Scientist: An arginine on one of the target's helices sits in the middle of this site, beside a loop rich in valine, methionine and proline. The target is a Streptomyces transcriptional regulator, and the design is a 92-residue minibinder that meets it with two helices.

The target sequence is: MPEAHETSVPHGVGVMMVPPWREGLVVAVLPDVYRDIVEIISDAPGPMQAKQIVPRIGLPTTTGKIEGTRGKLKRLVERGWLDEDTPGQFTLARQGPGRDRANSQ

The starting binder is: HESPEQRRRKRRIRRLIRRLNAIIYELSDEKKELDKITKEMLEEAAKIKSPKKRKRLENEIDEEYARADNKIQDEAQAVLDLIYILLELLRQ

Modelled complex:
């Protein structure tokens, strides 16, 4: 379990921090919503869009919820958890958690 | 086995980290206030008797919230990047 320390970066009451991916990190280190998103993408047969992810995390497929989810997806890309090879389509990062996914296990 | 100069350098870096952490706390406060205001706006929108007008306004509020929330989260992530750099400098 991560320890709450006096000098550590706050986990932001309402501000969720996505750690940069590095070898050894598992999805469990991500804040709950980000973890759910990465797991959904990991289980998907192909690239996913924000509007496909929104209902799977229990949200209505409205423009605002799609926009909010897209923001989370882009933060995951920036931190090395996902790739966005085609705009709006997301996969596990090949230089990240997708490294071990050359074939199905 | 640190020199006096190295100890002073590390104190300066820790002070910079504390200043950046203060920005994270400010962003957290902004997020809390955004959430509170958005909830109050939705409560007022719920009082609109026309279902069509009510739904339209609720959607607009949600869209603006998403944009504002995304900005706060993006800023927090950028500040965190600076903190990571300073943590790396502490290891030097």

Colleague: That arginine is target R75, which binder N70, Q73, D74 and Q77 approach from helix 2. Binder helix 1 lies along the loop. All the structures and binding effects here are computed, and only experiments could confirm them.

Scientist: Each trial starts from the best design so far, the parent. I can only afford swaps that improve binding. Does A66L+I83Y qualify?

Colleague: It doesn't; predicted binding drops sharply. On helix 2, binder A66 fits against target G64 and E67, while I83 has no steady partner. The variant can't be placed reliably on the target. Leucine may be too bulky for the alanine's spot, but the trial doesn't separate the swaps.

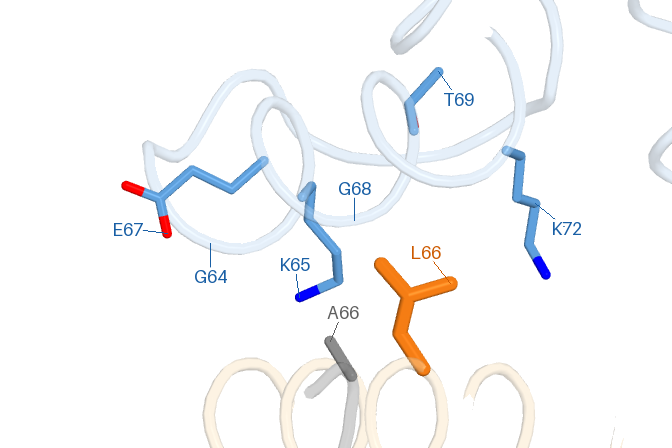
A66L near target G64, E67 and G68, with the old side chain gray, the new one orange and target residues blue. Only one of the repeated predictions is pictured each time, with dashes for its possible hydrogen bonds; the description keeps to bonds found in a majority of the models.

Scientist: How do you rate L80Q?

Colleague: Beneficial, the prediction says, and it becomes the parent. Binder L80, on helix 2, rests against target V9 and M17. Glutamine keeps only M17, while binder Q73 picks up target V15. A polar side chain here may let the loop settle differently.

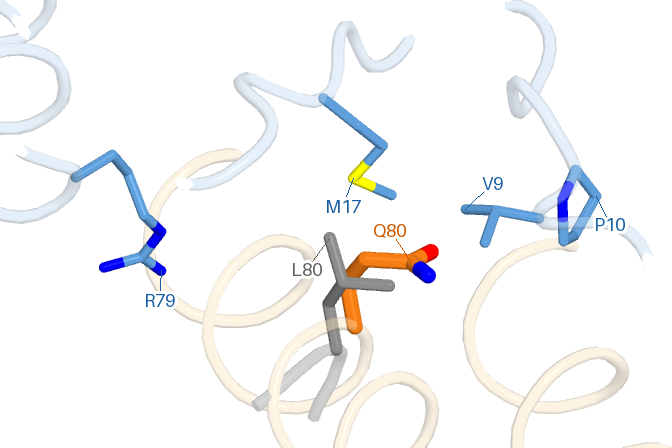
L80Q beside target V9, P10, M17 and R79.

Scientist: What's the likely effect of R18K?

Colleague: No real change is expected, so the parent stays. This helix 1 swap preserves the positive charge, and neither side chain engages the target consistently.

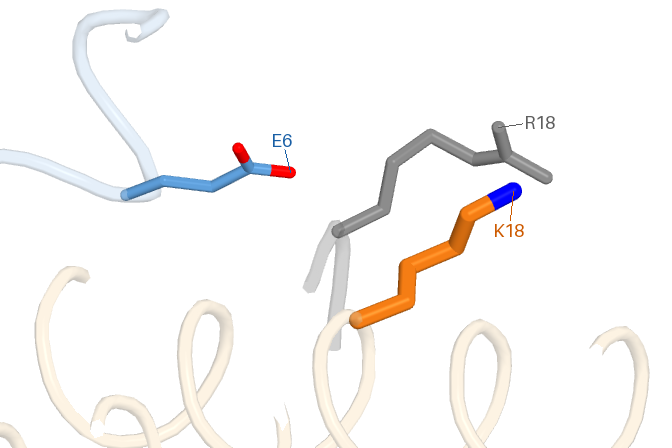
R18K with target E6.

Scientist: Would you keep Q77D or drop it?

Colleague: Drop it; modelled binding suffers badly. Binder Q77 lies against target V18 and R79, hydrogen-bonding to the V18 backbone and, through its own backbone, to R79. Aspartate leaves no dependable binding geometry. It may be too short for those contacts, or its charge too costly to bury.

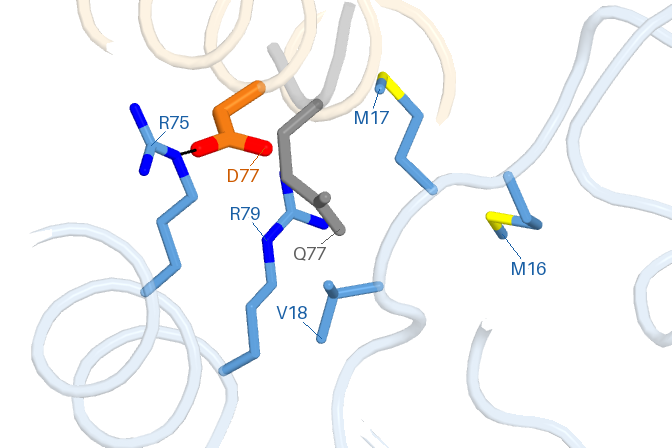
Q77D among target V18, R75 and R79.

Scientist: Can D74L out-bind the parent?

Colleague: No, it is predicted to fall far short. Binder D74 forms a salt bridge with target R75. Leucine can't pair with that charge, which may be why no convincing complex emerges.

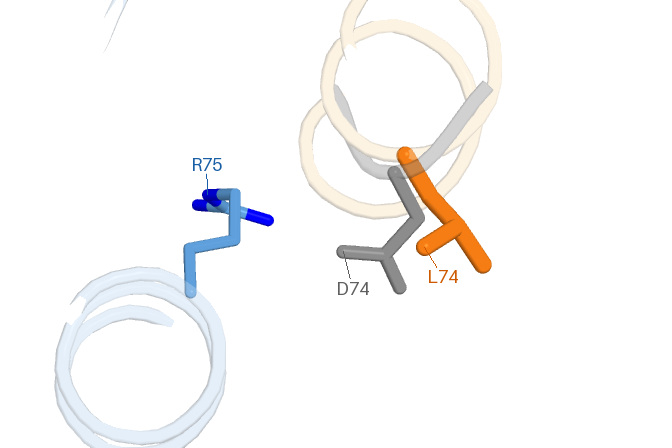
D74L opposite target R75.

Scientist: Is D74E better, worse or the same as the parent?

Colleague: Far worse, as computed. Glutamate retains the charge that pairs with target R75, yet the binder's placement again becomes uncertain. Taken with the leucine result, this suggests the site needs both the negative charge and aspartate's shorter reach.

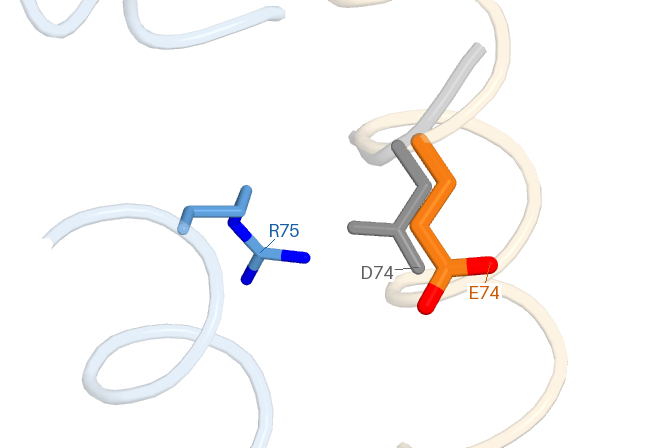
D74E opposite target R75.

Scientist: Does A76R+Y84V earn a place in my budget?

Colleague: It doesn't; predicted binding goes down. On helix 2, binder A76 nestles against target V15 and M17, whereas arginine hydrogen-bonds to the V15 backbone. Binder Y84 rests on target P20, but valine only grazes M16. The binder shifts, bringing its Q80 onto target M16 and costing helix 1 contacts with V13, G14 and M17. Either crowding at 76 or the missing ring could be responsible.

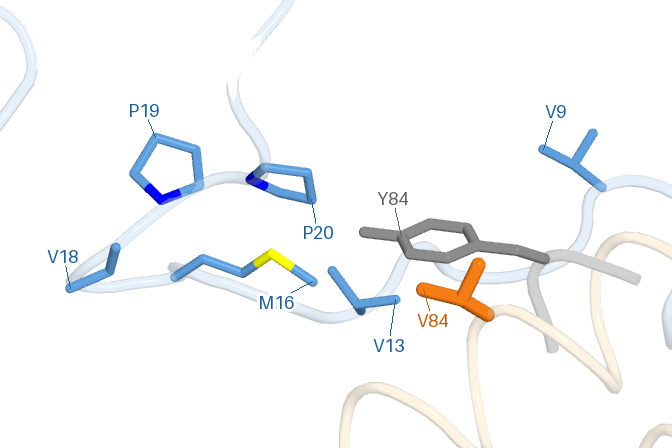
Y84V near target M16, V18, P19 and P20.

Scientist: What's your rating of Y25W+S28T+A76F?

Colleague: Harmful, going by the prediction. On helix 1, binder Y25 has no steady contact in this parent, and tryptophan just brushes target S8. Threonine at 28 still touches target V13 but loses serine's hydrogen bond to its backbone. Phenylalanine at 76 gives up target V15 and M17. The binder moves, and its Q73 loses the bond to target G14. Added bulk may disturb the fit along the loop, though no single swap can be blamed.

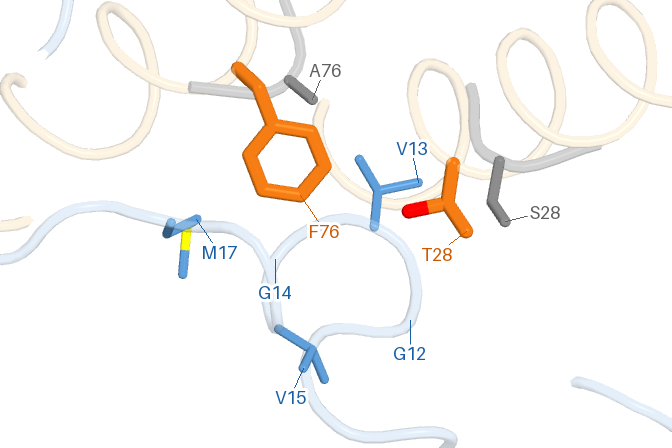
S28T and A76F along target V13, G14, V15 and M17.

Scientist: What should I expect from D62Y+I72Y?

Colleague: A large loss in predicted binding. On helix 2, binder D62 holds target K65 through a salt bridge and a hydrogen bond to its backbone, while I72 skims target V15. The variant has no trustworthy docked arrangement. Losing the charge pair could explain that, as could forcing a ring in beside the loop.

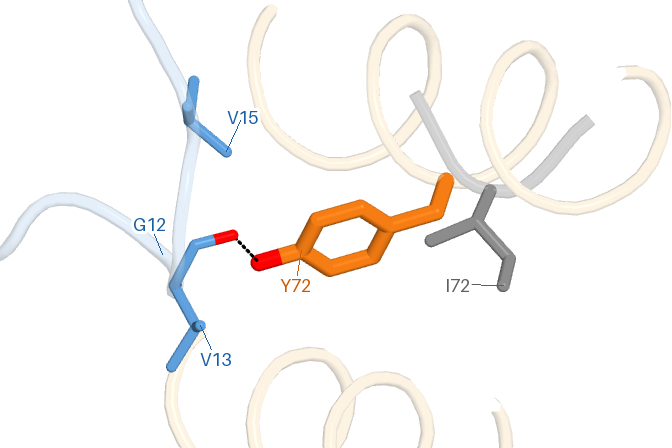
I72Y near target G12, V13 and V15.

Scientist: Keep or drop L87R?

Colleague: Keep it; computed binding improves, making this the parent. Neither residue, near the end of helix 2, contacts the target steadily here. Binder S28 loses its bond to target V13, Q80 loosens from target M17, and binder D81 comes near the similarly charged target E78. These changes don't explain the gain.

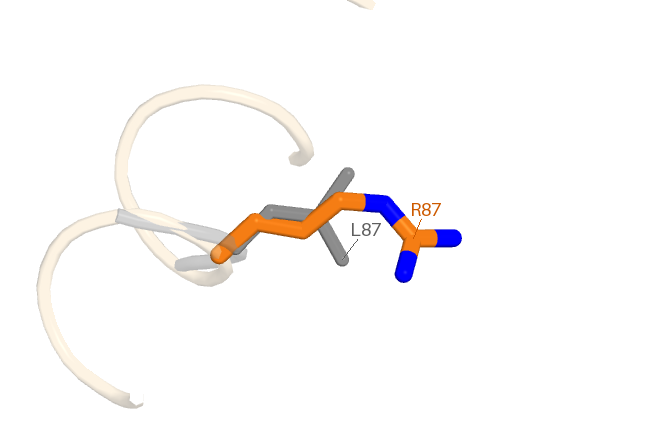
L87R, with the old binder overlaid on the new pose and no target residue near enough to draw.

Scientist: Can Y84N beat the parent?

Colleague: No, its predicted binding falls short. The binder's tyrosine lies against target P20, while asparagine finds no lasting partner. Aromatic rings pack well on proline, and losing that surface seems to outweigh binder Q80 regaining target M17.

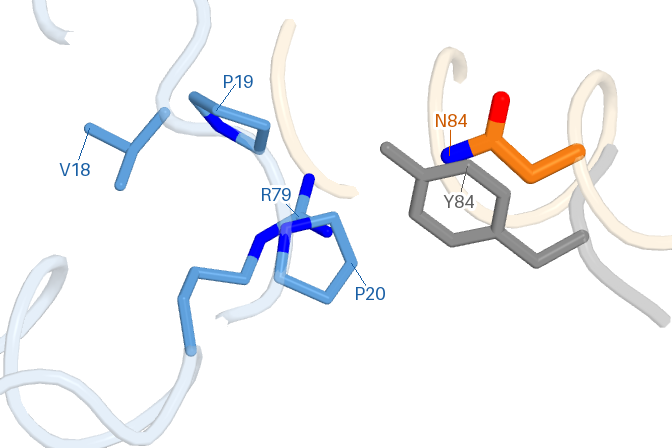
Y84N near target V18, P19, P20 and R79.

Scientist: Is Q73M+Q80M better, worse or the same?

Colleague: Worse, as modelled. Binder Q73 hydrogen-bonds to the backbone of target G14 and M16 while touching V15 and R75. Methionine packs against M17 and R75, but has no amide to make those bonds. The binder shifts, and position 80 trades light contact with target M17 and R79 for G14. The lost bonds are a plausible cause, though the swaps come together.

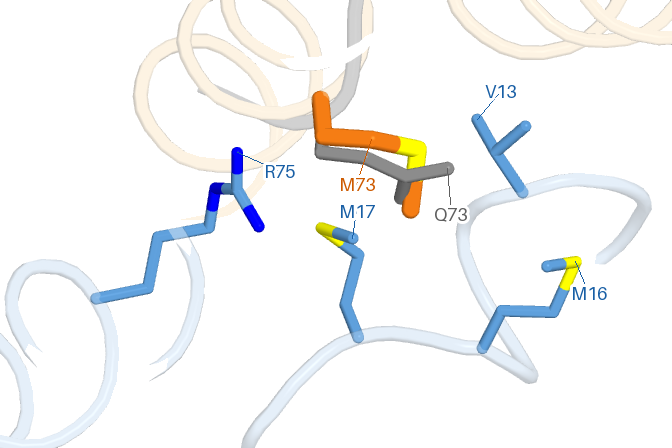
Q73M among target V13, M16, M17 and R75, with the old binder overlaid on the new pose.

Scientist: Does Q80L qualify for my budget?

Colleague: It doesn't; expected binding declines. Binder Q80 only brushes target M17 and R79, and leucine restores the packing against V9 and M17. The predictions thus prefer glutamine in both directions, even though leucine makes more hydrophobic contact.

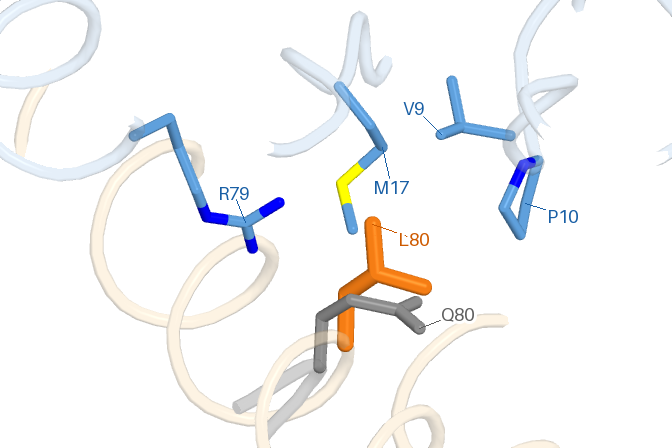
Q80L beside target V9, P10, M17 and R79.

Scientist: How would you rate L27T?

Colleague: Harmful to predicted binding. On binder helix 1, both leucine and threonine merely graze target V15, so the contacts say little. Threonine is less suited to helices and might weaken the binder's own structure.

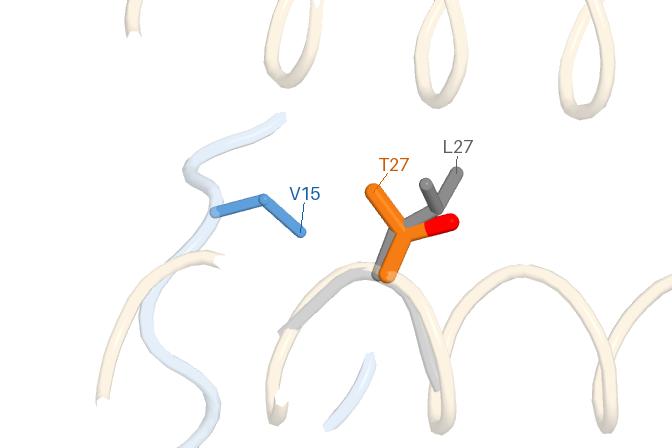
L27T near target V15, with the old binder overlaid on the new pose.

Scientist: What's Q77L+D81S likely to do?

Colleague: A gain in binding is predicted, and this becomes the parent. Binder Q77 here hydrogen-bonds to target E78 and the R75 backbone. Leucine gives those up but lies against R75, E78 and R79, keeping its backbone bond to R79. One helical turn along, serine replaces D81's salt bridge to R79 with a hydrogen bond and removes a negative charge near E78. Binder Y84 also reaches R79. Leucine may suit the carbon stems of those charged side chains, and serine may relieve repulsion, but their shares are unknown.

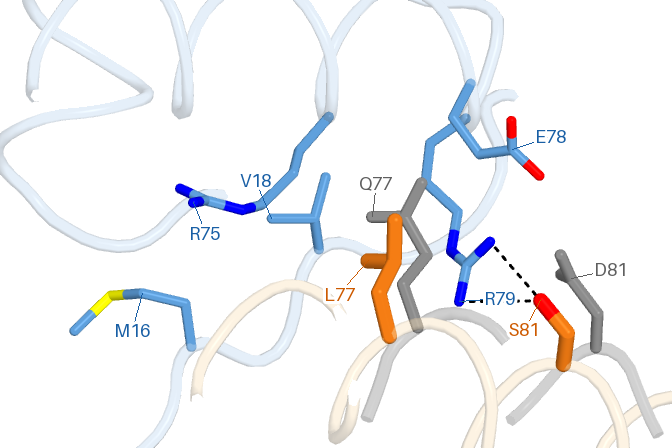
Q77L+D81S facing target R75, E78 and R79.

Scientist: Would you keep R67E?

Colleague: Either way; modelled binding hardly shifts, so the parent stays. Neither residue at this helix 2 position has a steady target partner. Binder E63 comes near the negative target E67, and binder A66 loses touch with that residue, at no apparent net cost.

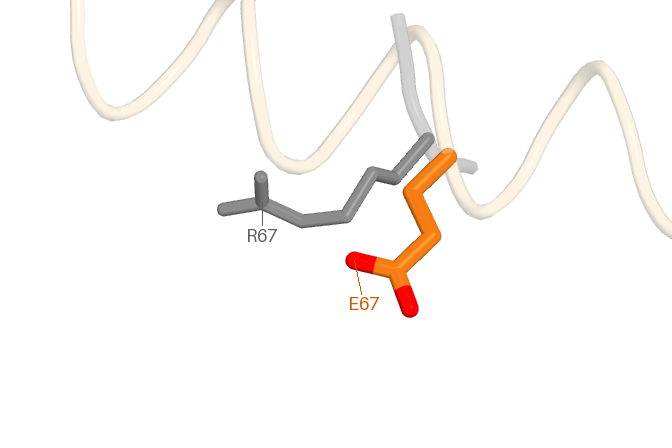
R67E, with no target residue near enough to draw.

Scientist: Can Y25I out-bind the parent?

Colleague: No, the prediction is a tie, and tyrosine stays. Binder Y25 rests on target P10 in this parent and isoleucine doesn't, so that contact appears to contribute little.

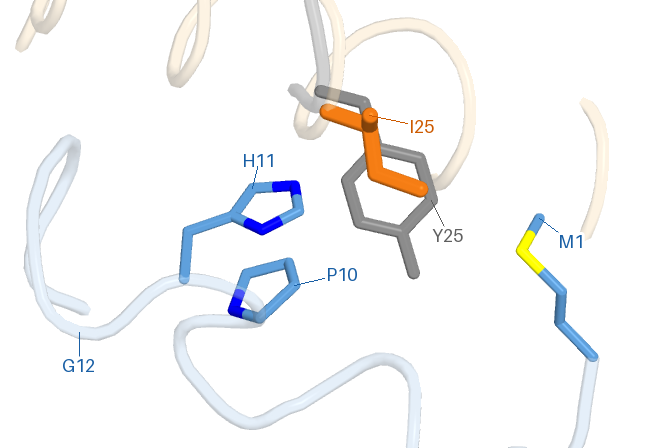
Y25I near target P10, H11 and G12.

Scientist: Is L20A+A22S+R67E better, worse or the same as the parent?

Colleague: Better, as computed, so all three swaps carry forward. Binder positions 20 and 22, on helix 1, and 67 lack steady target contacts before and after. Binder A66 lets go of target E67, and Y84 of target R79, which doesn't explain the gain. Since R67E alone is neutral, the helix 1 swaps or the combination may act indirectly.

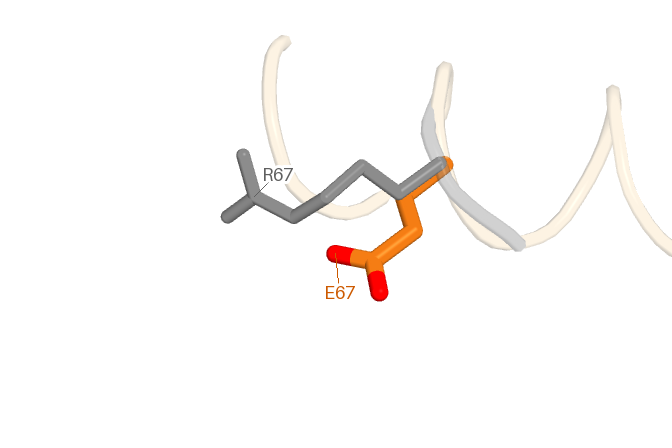
R67E from the combined trial, with no target residue near enough to draw.

Scientist: Which design is best overall?

Colleague: That one, carrying L20A+A22S+R67E+Q77L+L80Q+D81S+L87R. It is predicted to bind far better than the start, with a confidently modelled interface. In it, binder Q80, I83 and Y84 gather around target V9, and R87 hydrogen-bonds to the backbone of target H5.

Its sequence is: HESPEQRRRKRRIRRLIRRANSIIYELSDEKKELDKITKEMLEEAAKIKSPKKRKRLENEIDEEYAEADNKIQDEALAVQSLIYILRELLRQ

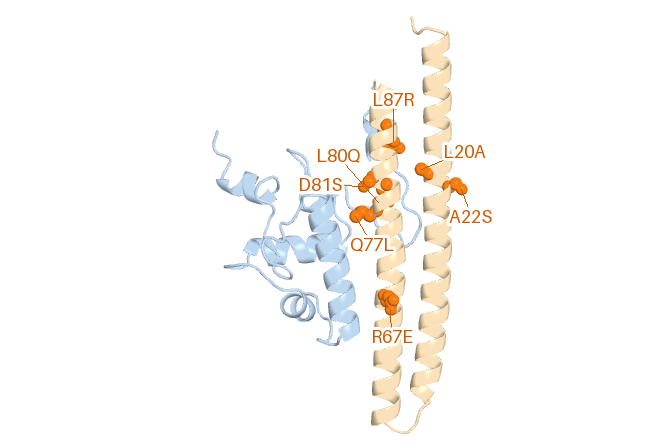
The whole final complex, with the target pale blue, the binder pale orange and side chains that differ from the start as orange spheres.

Scientist: So what does this target want from a binder?

Colleague: The predictions favor a precise polar center: aspartate at binder 74 for target R75, with N70 bonding alongside, and an aromatic ring at 84 for target P20. They prefer glutamine to leucine at 80, and favor leucine at 77 together with serine at 81 against target E78 and R79. Leucine at 27, arginine at 87 and the combination A20, S22 and E67 are favored for less clear reasons.

Combined trials suggest, less firmly, keeping binder Q73 for the loop's backbone, D62 for target K65, and small residues at 28, 66 and 76. The changes to avoid, by these predictions, are lengthening or neutralizing D74, putting aspartate at 77, removing the ring at 84, and adding bulk where the binder already fits closely.